# Side-chain replacements in a minibinder against TsaE

The target was the tRNA threonylcarbamoyladenosine biosynthesis protein TsaE from Bacteroidota: MERFEYTLEQIEQAAALCWDKLKQAHVMAFHGEMGSGKTTLIQAMCRLKRVRENVSSPTFAIINEYTYLDESRQLQVIHHIDLYRLRSVDEAIRAGVEDCLDAPGICLIEWPELITSLLPDDTIHIYLEMLADKKRRLQISPAREVFLSLKNNP

The starting design was a 72-residue minibinder: QREGFTEDEQFLYIVYTTFAAILKRIKEYAEENGLSEEELIEKMIKAAKEQFGFSADLEEPLRKLFKELLNQ

Computed backbone of the complex, before any changes:
């Protein structure tokens, strides 16, 4: 399982790692307790792409939309989703989350556990935890490799 | 939601949610290949050992979690 530990001074390195993983996927799910640094990492990811909007957790709005220009000067969309306050998959669908997952662009999802069943198979799952001395640990789920391993074992 | 502070509890949570994320594919694979629940759990344990690595004392807790996951 891929692991990276960082402090606030190193957060751009963690954000760059996340973008590298999104080269072959368009949904990233951020797991972690309150205070684990999910929103802070998403803010760093958006800074690396020069997103101009103010980036904050959409705890009440459920979905925020940001834009940036990619290397080919094409407009790209980020859907920043926070499911903390929702209680069912049906509430997420009514809020437009499934439409975001199907749309062009990138989805960054905080508190993703409610909608595991809606997520694409190639979703990148990030696990953040707070360590001593204000360090964070980022771990990336090897879901694709796990499924391949399961199929290939006798 | 996740509540534990121990490294073992965090590890089990990550493994469980990883398998939950691909559960539909796992069940389809098992059905296509006629696997019993016990055969499937054994394959899931082997895959978890290969991809995460863990101490032997976590194997039984993980088997229980996988059984729960498959029967939800």
């Amino acid at each position: 399982m891929e692991r990276f530990e960082y402090t606030l001074e190193q957060i751009e390195q963690a954000a760059a790692l996340c973008w590298d993983k999104l080269k072959q996927a368009h949904v990233m799910a951020f797991h972690g307790e309150m205070g684990s640094g999910k929103t802070t990492l998403i803010q760093a990811m958006c800074r690396l792409k020069r997103v101009r909007e103010n980036v904050s957790s959409p705890t009440f709005a459920i979905i925020n939309e940001y834009t940036y220009l990619d290397e080919s000067r094409q407009l790209q969309v980020i859907h920043h989703i926070d499911l903390y306050r929702l209680r069912s998959v049906d509430e997420a669908i009514r809020a437009g989350v499934e439409d975001c997952l199907d749309a062009p662009g990138i989805c960054l999802i905080e508190w993703p556990e409610l909608i595991t069943s809606l997520l694409p198979d190639d979703t990148i799952h990030i696990y953040l935890e707070m360590l001593a001395d204000k360090k964070r640990r980022l771990q990336i789920s090897p879901a694709r490799e796990v499924f391949l391993s399961l199929k290939n074992n006798p | 939601q996740r509540e534990g502070f121990t490294e073992d509890e965090q590890f089990l949570y990550i493994v469980y949610t990883t398998f939950a994320a691909i559960l539909k594919r796992i069940k389809e694979y098992a059905e296509e290949n006629g696997l019993s629940e016990e055969e499937l759990i054994e394959k899931m344990i082997k895959a978890a050992k290969e991809q995460f690595g863990f101490s032997a004392d976590l194997e039984e807790p993980l088997r229980k979690l996988f059984k729960e996951l498959l029967n939800q």

All structures and outcomes described here were predicted by computer, and none was tested experimentally.

The binder's first helix lay across target strand residues His31, His125 and Tyr127 and continued toward target Asp121. Together with the second helix, it also met a hydrophobic patch on a target helix, formed by Val146, Phe147 and Leu150. The second binder helix reached target Met1, Ser149 and Asn153 as well. Each mutant was compared with its parent, the best design up to that point.

## 1. p.Ile14Met, p.Arg25Glu and p.Gln51Glu

This mutant ranked lower than the starting design, which remained the parent. In the binder's first helix, Arg25 had formed a salt bridge with target Asp121, whereas Glu25 put like charges together, a plausible penalty. In the second helix, Glu51 lost the backbone hydrogen bond to target Met1 and the contact with target Ser149. Binder Met14 added packing against target Gln139, but the separate effects could not be resolved.

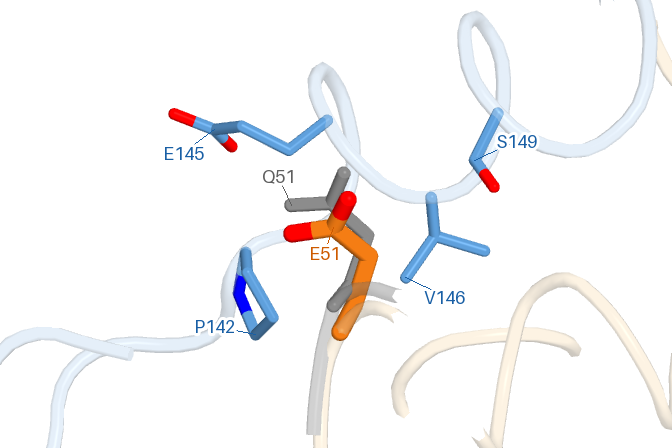
The p.Gln51Glu replacement, with the old side chain gray, the new one orange and target Pro142, Glu145, Val146 and Ser149 blue. Each close-up shows one of several predicted models, with close polar atoms joined by dashes; a bond that most other predictions lack is treated as absent in the text.

## 2. p.Thr18Val, p.Ala21Thr and p.Gln51Asn

These replacements ranked higher and were all carried forward. Binder Val18 gave up threonine's hydrogen bond to target Ser141 but packed against target Val146 as well as Ala143, surroundings that probably suit a nonpolar group. Binder Thr21 hydrogen-bonded to target His125, which alanine had only rested against. The shorter amide of binder Asn51 bonded to target Ser149, while its backbone still held target Met1. Any of these changes could have contributed.

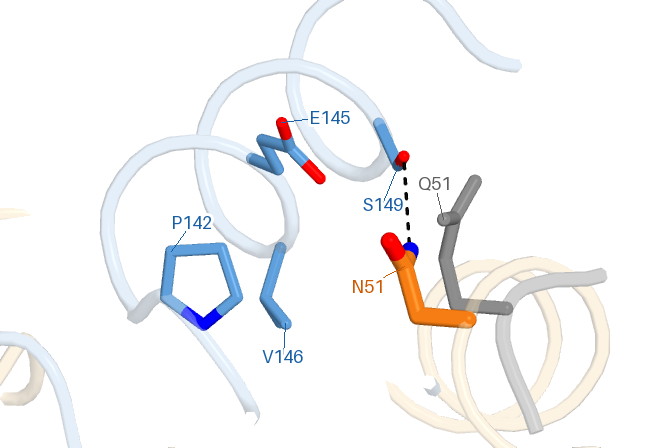
The p.Gln51Asn replacement beside target Pro142, Glu145, Val146 and Ser149.

## 3. p.Thr17Phe, p.Tyr29His and p.Met44Phe

The mutant ranked far lower and was dropped. Binder Phe17 spread onto target Pro112, Glu113, Thr116 and His125, but lacked the hydroxyl that had bonded to target Tyr127. Binder positions 29 and 44 kept their partners, while binder Lys43 lost hydrogen bonds to target Asn153. Broader packing apparently did not compensate for the lost polar contacts.

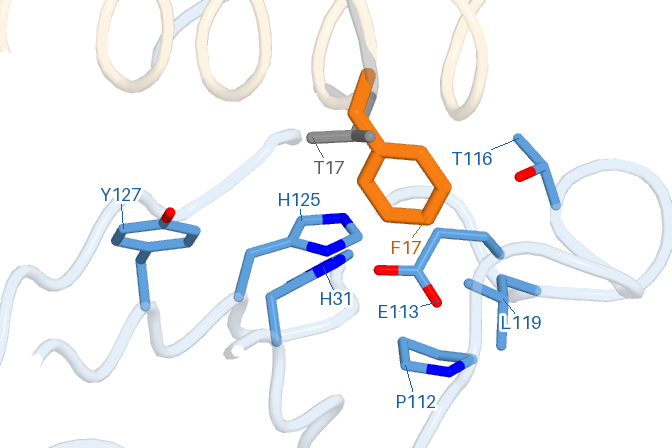
The p.Thr17Phe replacement among target His31, Pro112, Glu113, Thr116, His125 and Tyr127.

## 4. p.Ile26Met, p.Ala47Gly and p.Phe52Leu

Ranking far lower, this combination left the parent in place. In the binder's second helix, Gly47 lacked the methyl group that had sat against target Ser149 and Leu150, and Leu52 kept target Met1 but lost Val146. Binder Met26 retained isoleucine's partners. Thinner packing was a likely cause, perhaps compounded by glycine's tendency to loosen helices.

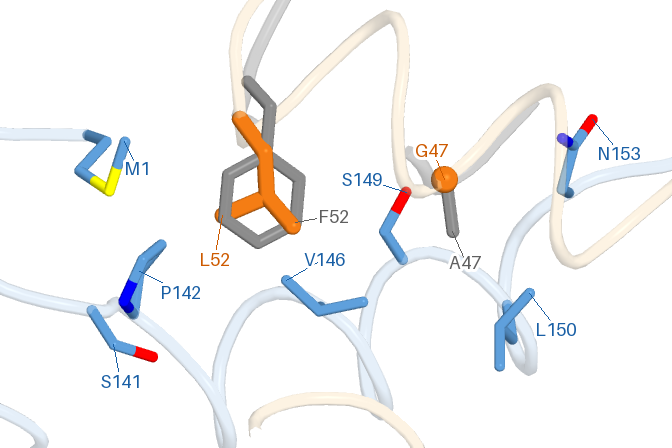
The p.Phe52Leu and p.Ala47Gly replacements with target Met1, Val146, Ser149 and Leu150.

## 5. p.Ile14Met

Alone, this replacement ranked higher, giving a new parent. Like isoleucine, binder Met14 packed against target Met1 and Tyr127, and nearby binder Val18 gained contact with target His125. The flexible, unbranched side chain may have let the first helix settle more closely. The same replacement had appeared in mutant 1, showing how a group can conceal a useful change.

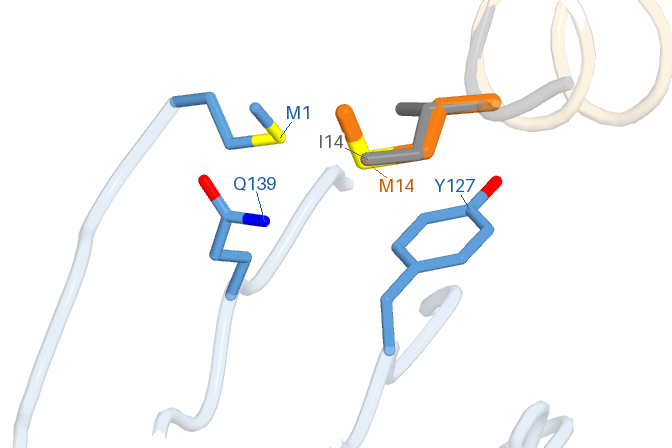
The p.Ile14Met replacement near target Met1, Tyr127 and Gln139.

## 6. p.Glu3Lys

The charge reversal ranked lower and was not kept. Position 3 lay in the binder's N-terminal loop, where glutamate and lysine alike only grazed target Glu33. Lysine might have seemed the better partner for an acidic residue, and the contacts did not explain the result.

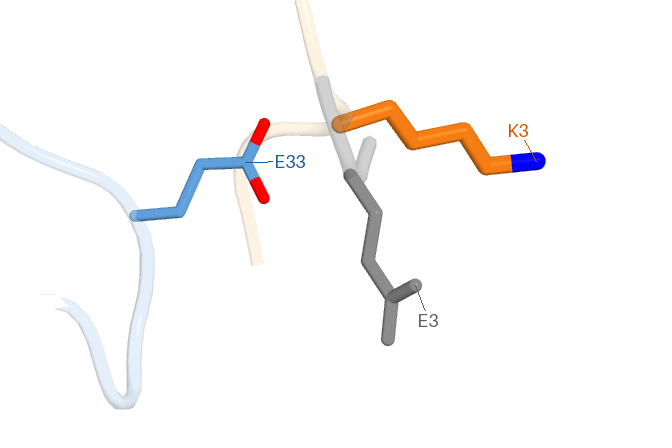
The p.Glu3Lys replacement with target Glu33.

## 7. p.Lys43Met

This single replacement ranked far lower, so lysine stayed. From the binder's second helix, Lys43 had hydrogen-bonded to the backbone of target Leu150 and Asn153, with further bonding to Asn153. Methionine packed against target Leu150 and Pro154 but made none of those bonds. Because it has a similar reach without the charged amino group, the result suggested that lysine's polar tip mattered here.

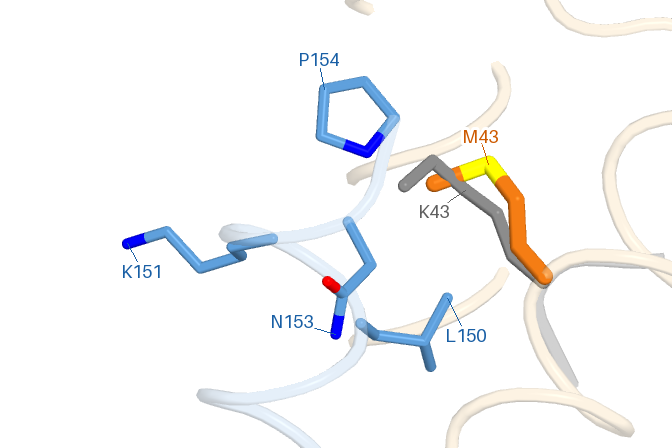
The p.Lys43Met replacement beside target Leu150, Lys151, Asn153 and Pro154.

## 8. p.Val18Ser, p.Ala47Val and p.Glu50Asp

Together these ranked far lower and were discarded. Binder Ser18 exchanged packing against target His125, Ala143 and Val146 for hydrogen bonds to target Tyr127 and Ser141. The shorter binder Asp50 lost glutamate's bond to target Ser149. Binder Val47 kept alanine's partners, but its bulk may have displaced its neighbors, since binder Lys43 lost its hold on target Leu150.

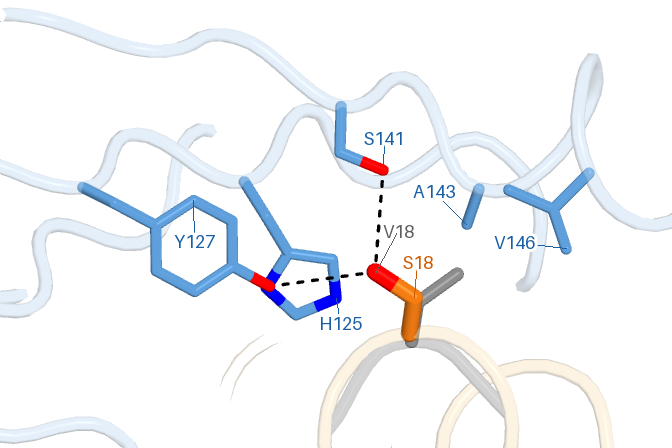
The p.Val18Ser replacement among target His125, Tyr127, Ser141, Ala143 and Val146.

## 9. p.Glu3Lys, p.Ile26Val and p.Lys46Arg

This mutant ranked higher and became the parent, with all three replacements retained. The smaller binder Val26 still packed against target Phe147 and Leu150, binder Arg46 met target Asn153 as lysine had, and binder Lys3 only brushed target Glu33. These unchanged partners left the gain unexplained. Since p.Glu3Lys had ranked lower alone, its presence was no evidence that it helped.

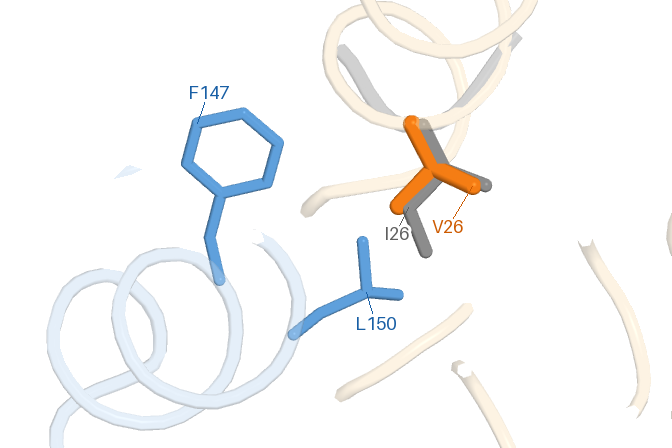
The p.Ile26Val replacement against target Phe147 and Leu150.

## 10. p.Gln1Ser

The ranking was essentially unchanged, and the parent was kept. Binder Gln1 had rested against target Trp111, whereas serine found no lasting partner. That contact at the tip of the chain therefore seemed dispensable.

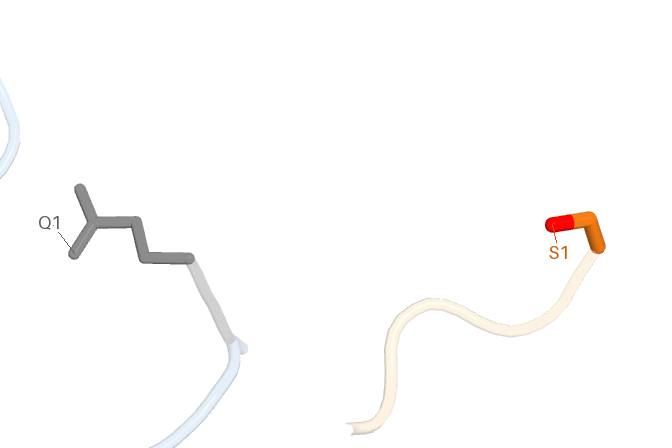
The p.Gln1Ser replacement, with the old binder laid onto the new pose and no target residue near enough to draw.

## 11. p.Arg2Asn, p.Arg46Asn and p.Asn51Lys

This set ranked far lower and went no further. Binder Lys51 kept the backbone bond to target Met1 but lost the hydrogen bond to target Ser149. Binder Asn46 no longer packed against target Asn153, and binder Lys43 lost contacts with target Leu150 and Asn153. Binder position 2 was marginal before and after, so the disturbed second helix was the likelier cause.

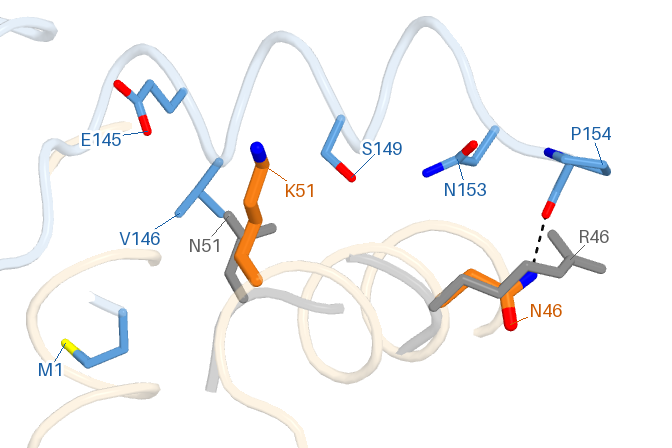
The p.Asn51Lys and p.Arg46Asn replacements with target Met1, Glu145, Val146, Ser149, Asn153 and Pro154.

## 12. p.Gln1Ser, p.Arg2Leu and p.Leu65Met

The mutant ranked about level with the parent and did not displace it. In the binder's loop, Ser1 lost the packing against target Trp111, and Leu2, like arginine, only skimmed the surface. Position 65, in the binder's third helix, made no persistent target contact with either side chain. All three positions appeared peripheral.

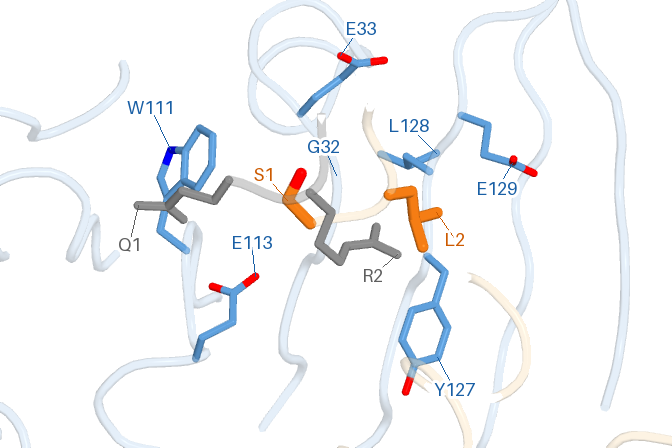
The p.Arg2Leu and p.Gln1Ser replacements near target Glu33, Trp111, Glu113, Tyr127 and Leu128.

## 13. p.Gln1Ser, p.Gln10Lys and p.Arg25Lys

No clear change in rank followed, and the parent stood. Binder Ser1 lay against target Glu33 instead of Trp111. Binder Lys10 turned a hydrogen bond with target Glu129 into a salt bridge, but binder Glu7 now sat near that same negative charge, and binder Lys25 lacked arginine's bridge to target Asp121. The effects may have cancelled, or each may have been small.

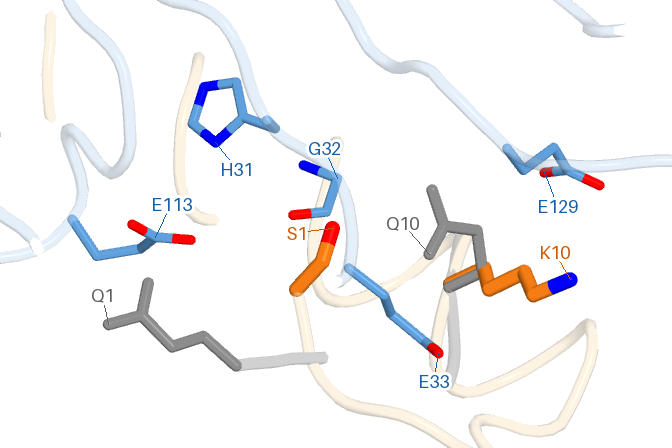
The p.Gln1Ser and p.Gln10Lys replacements near target Glu33, Glu113 and Glu129, with the old binder laid onto the new pose.

## 14. p.Gln1Ser, p.Arg2Leu and p.Arg25Lys

This combination roughly tied with the parent and was not adopted. Binder Ser1 had no stable partner, and Leu2 remained at the fringe. This time binder Lys25 preserved the salt bridge to target Asp121. Lysine thus appeared tolerated with or without the bridge, which argued against treating that contact as essential.

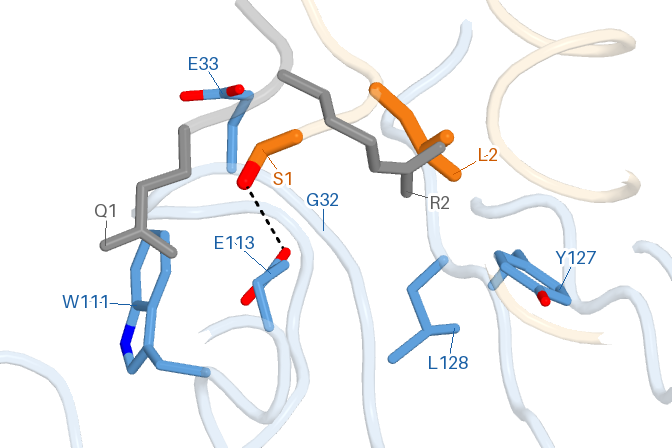
The p.Gln1Ser and p.Arg2Leu replacements near target Gly32, Glu33, Trp111 and Leu128, with the old binder laid onto the new pose.

## 15. p.Tyr13Asn, p.Lys43Val and p.Ala47Gln

The mutant ranked far lower and was set aside. It could not be placed reliably on the target, so its contacts were unknown. In the parent, binder Tyr13 had hydrogen-bonded to target His31 and Glu113 and packed against target Tyr127, a span that asparagine probably could not cover. Binder Val43 lacked lysine's amino group, and Gln47 added bulk where alanine had faced the target helix.

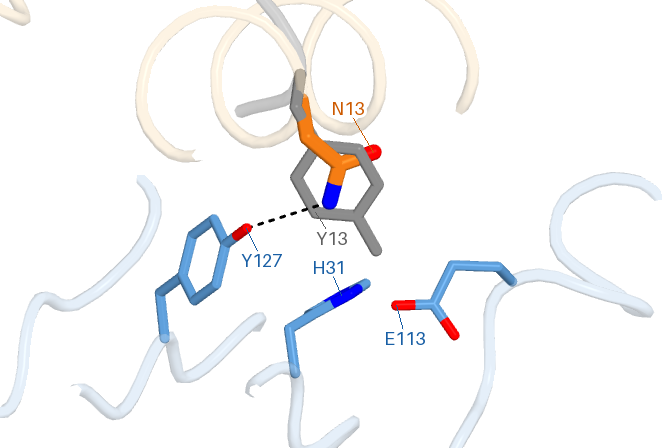
The p.Tyr13Asn replacement with target His31, Glu113 and Tyr127.

## 16. p.Arg25Leu, p.Lys43Phe and p.Arg46Ile

These replacements ranked far lower, leaving the parent unchanged. No dependable binding arrangement was predicted. Hydrophobic side chains could not reproduce binder Arg25's salt bridge to target Asp121 or binder Lys43's side-chain hydrogen bonds, and Arg46 had also packed against target Asn153. Mutant 7 suggested that losing Lys43 might account for much of the fall.

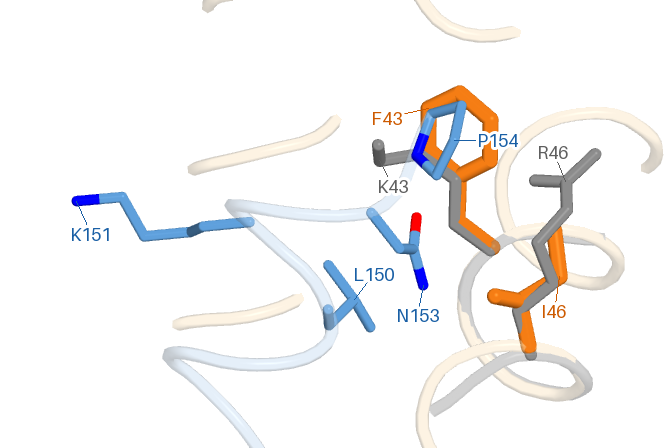
The p.Lys43Phe and p.Arg46Ile replacements, laid onto the parent's pose, beside target Leu150, Lys151, Asn153 and Pro154.

## 17. p.Gln1Lys, p.Ile22Val and p.Phe52Thr

The parent was retained, as this mutant ranked far lower. Binder Val22 lost isoleucine's contact with target Val146, and binder Thr52 lost target Ser141 and Val146, keeping only Met1. Binder Lys1 left target Trp111, a loss tolerated earlier. Reduced packing around target Val146 was therefore the more plausible explanation.

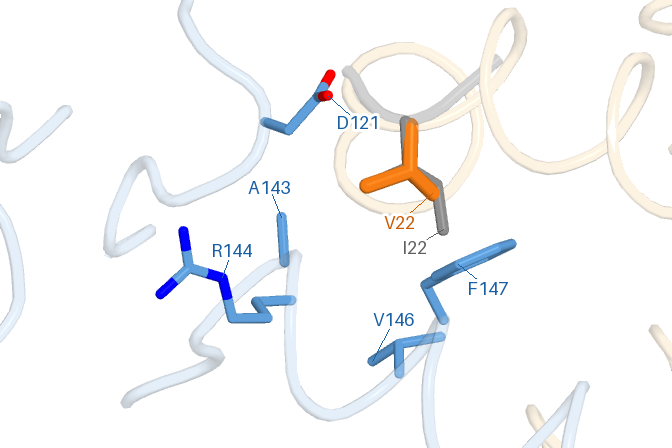
The p.Ile22Val replacement among target Asp121, Ala143, Arg144, Val146 and Phe147.

## 18. p.Ala47Lys, p.Asn51Leu and p.Phe52Lys

This mutant ranked far lower and was not carried forward. Its position on the target was too uncertain to assign contacts. In the parent, binder Ala47 had packed against target Ser149 and Leu150, and binder Phe52 against target Met1, Ser141 and Val146. Charged lysines probably suited these largely nonpolar sites poorly, while binder Leu51 could not supply asparagine's side-chain bond to target Ser149.

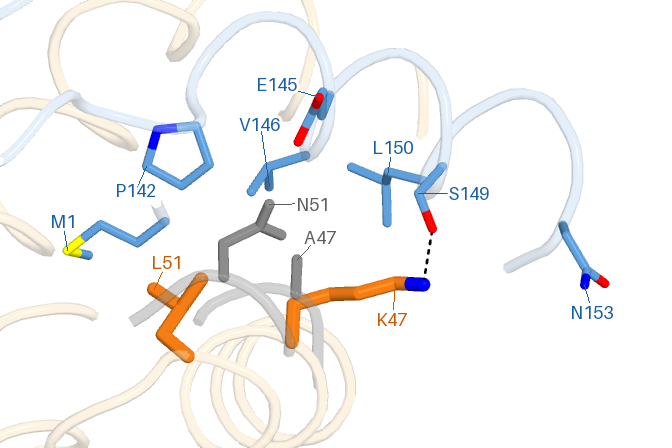
The p.Ala47Lys and p.Asn51Leu replacements with target Met1, Val146, Ser149 and Leu150.

## The final design and what the target favors

The best design was mutant 9, which ranked far higher than the start and had a confidently predicted interface. It carried p.Glu3Lys, p.Ile14Met, p.Thr18Val, p.Ala21Thr, p.Ile26Val, p.Lys46Arg and p.Gln51Asn.

Its sequence was: QRKGFTEDEQFLYMVYTVFATILKRVKEYAEENGLSEEELIEKMIRAAKENFGFSADLEEPLRKLFKELLNQ

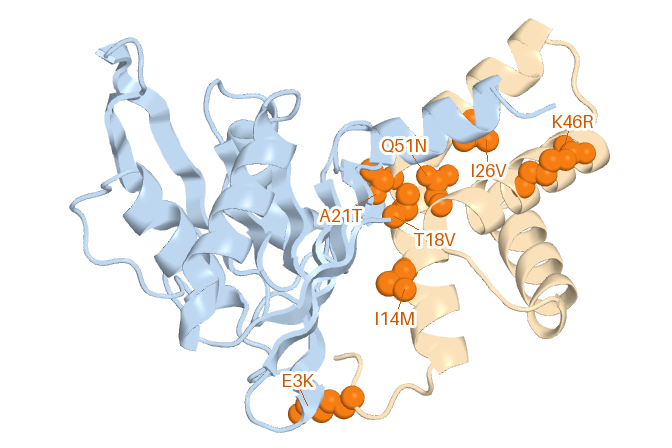
The final complex, with the target pale blue, the binder pale orange and side chains that differ from the start as orange spheres.

The predictions favor a binder that covers target Val146, Phe147 and Leu150 with nonpolar side chains and surrounds that patch with hydrogen bonds. Single replacements gave the clearest support for binder Lys43, bonded to the backbone of target Leu150 and Asn153, and for the flexible binder Met14, against target Met1 and Tyr127.

The other interface preferences were inferred from combined replacements. On the binder's first helix, the predictions favor a hydrogen-bonding aromatic at 13, threonines at 17 and 21, aliphatic side chains at 18, 22 and 26, and a positive charge at 25. On its second helix, they favor a small alanine at 47, Glu50 and Asn51 bonded to target Ser149, and a large hydrophobic ring at 52. Binder positions 1, 2 and 65 appeared tolerant. The changes to avoid, by these predictions, are a hydrophobic residue at binder position 43, an acid facing target Asp121, glycine or extra bulk at binder position 47, and smaller or charged substitutes for the nonpolar side chains covering target Val146.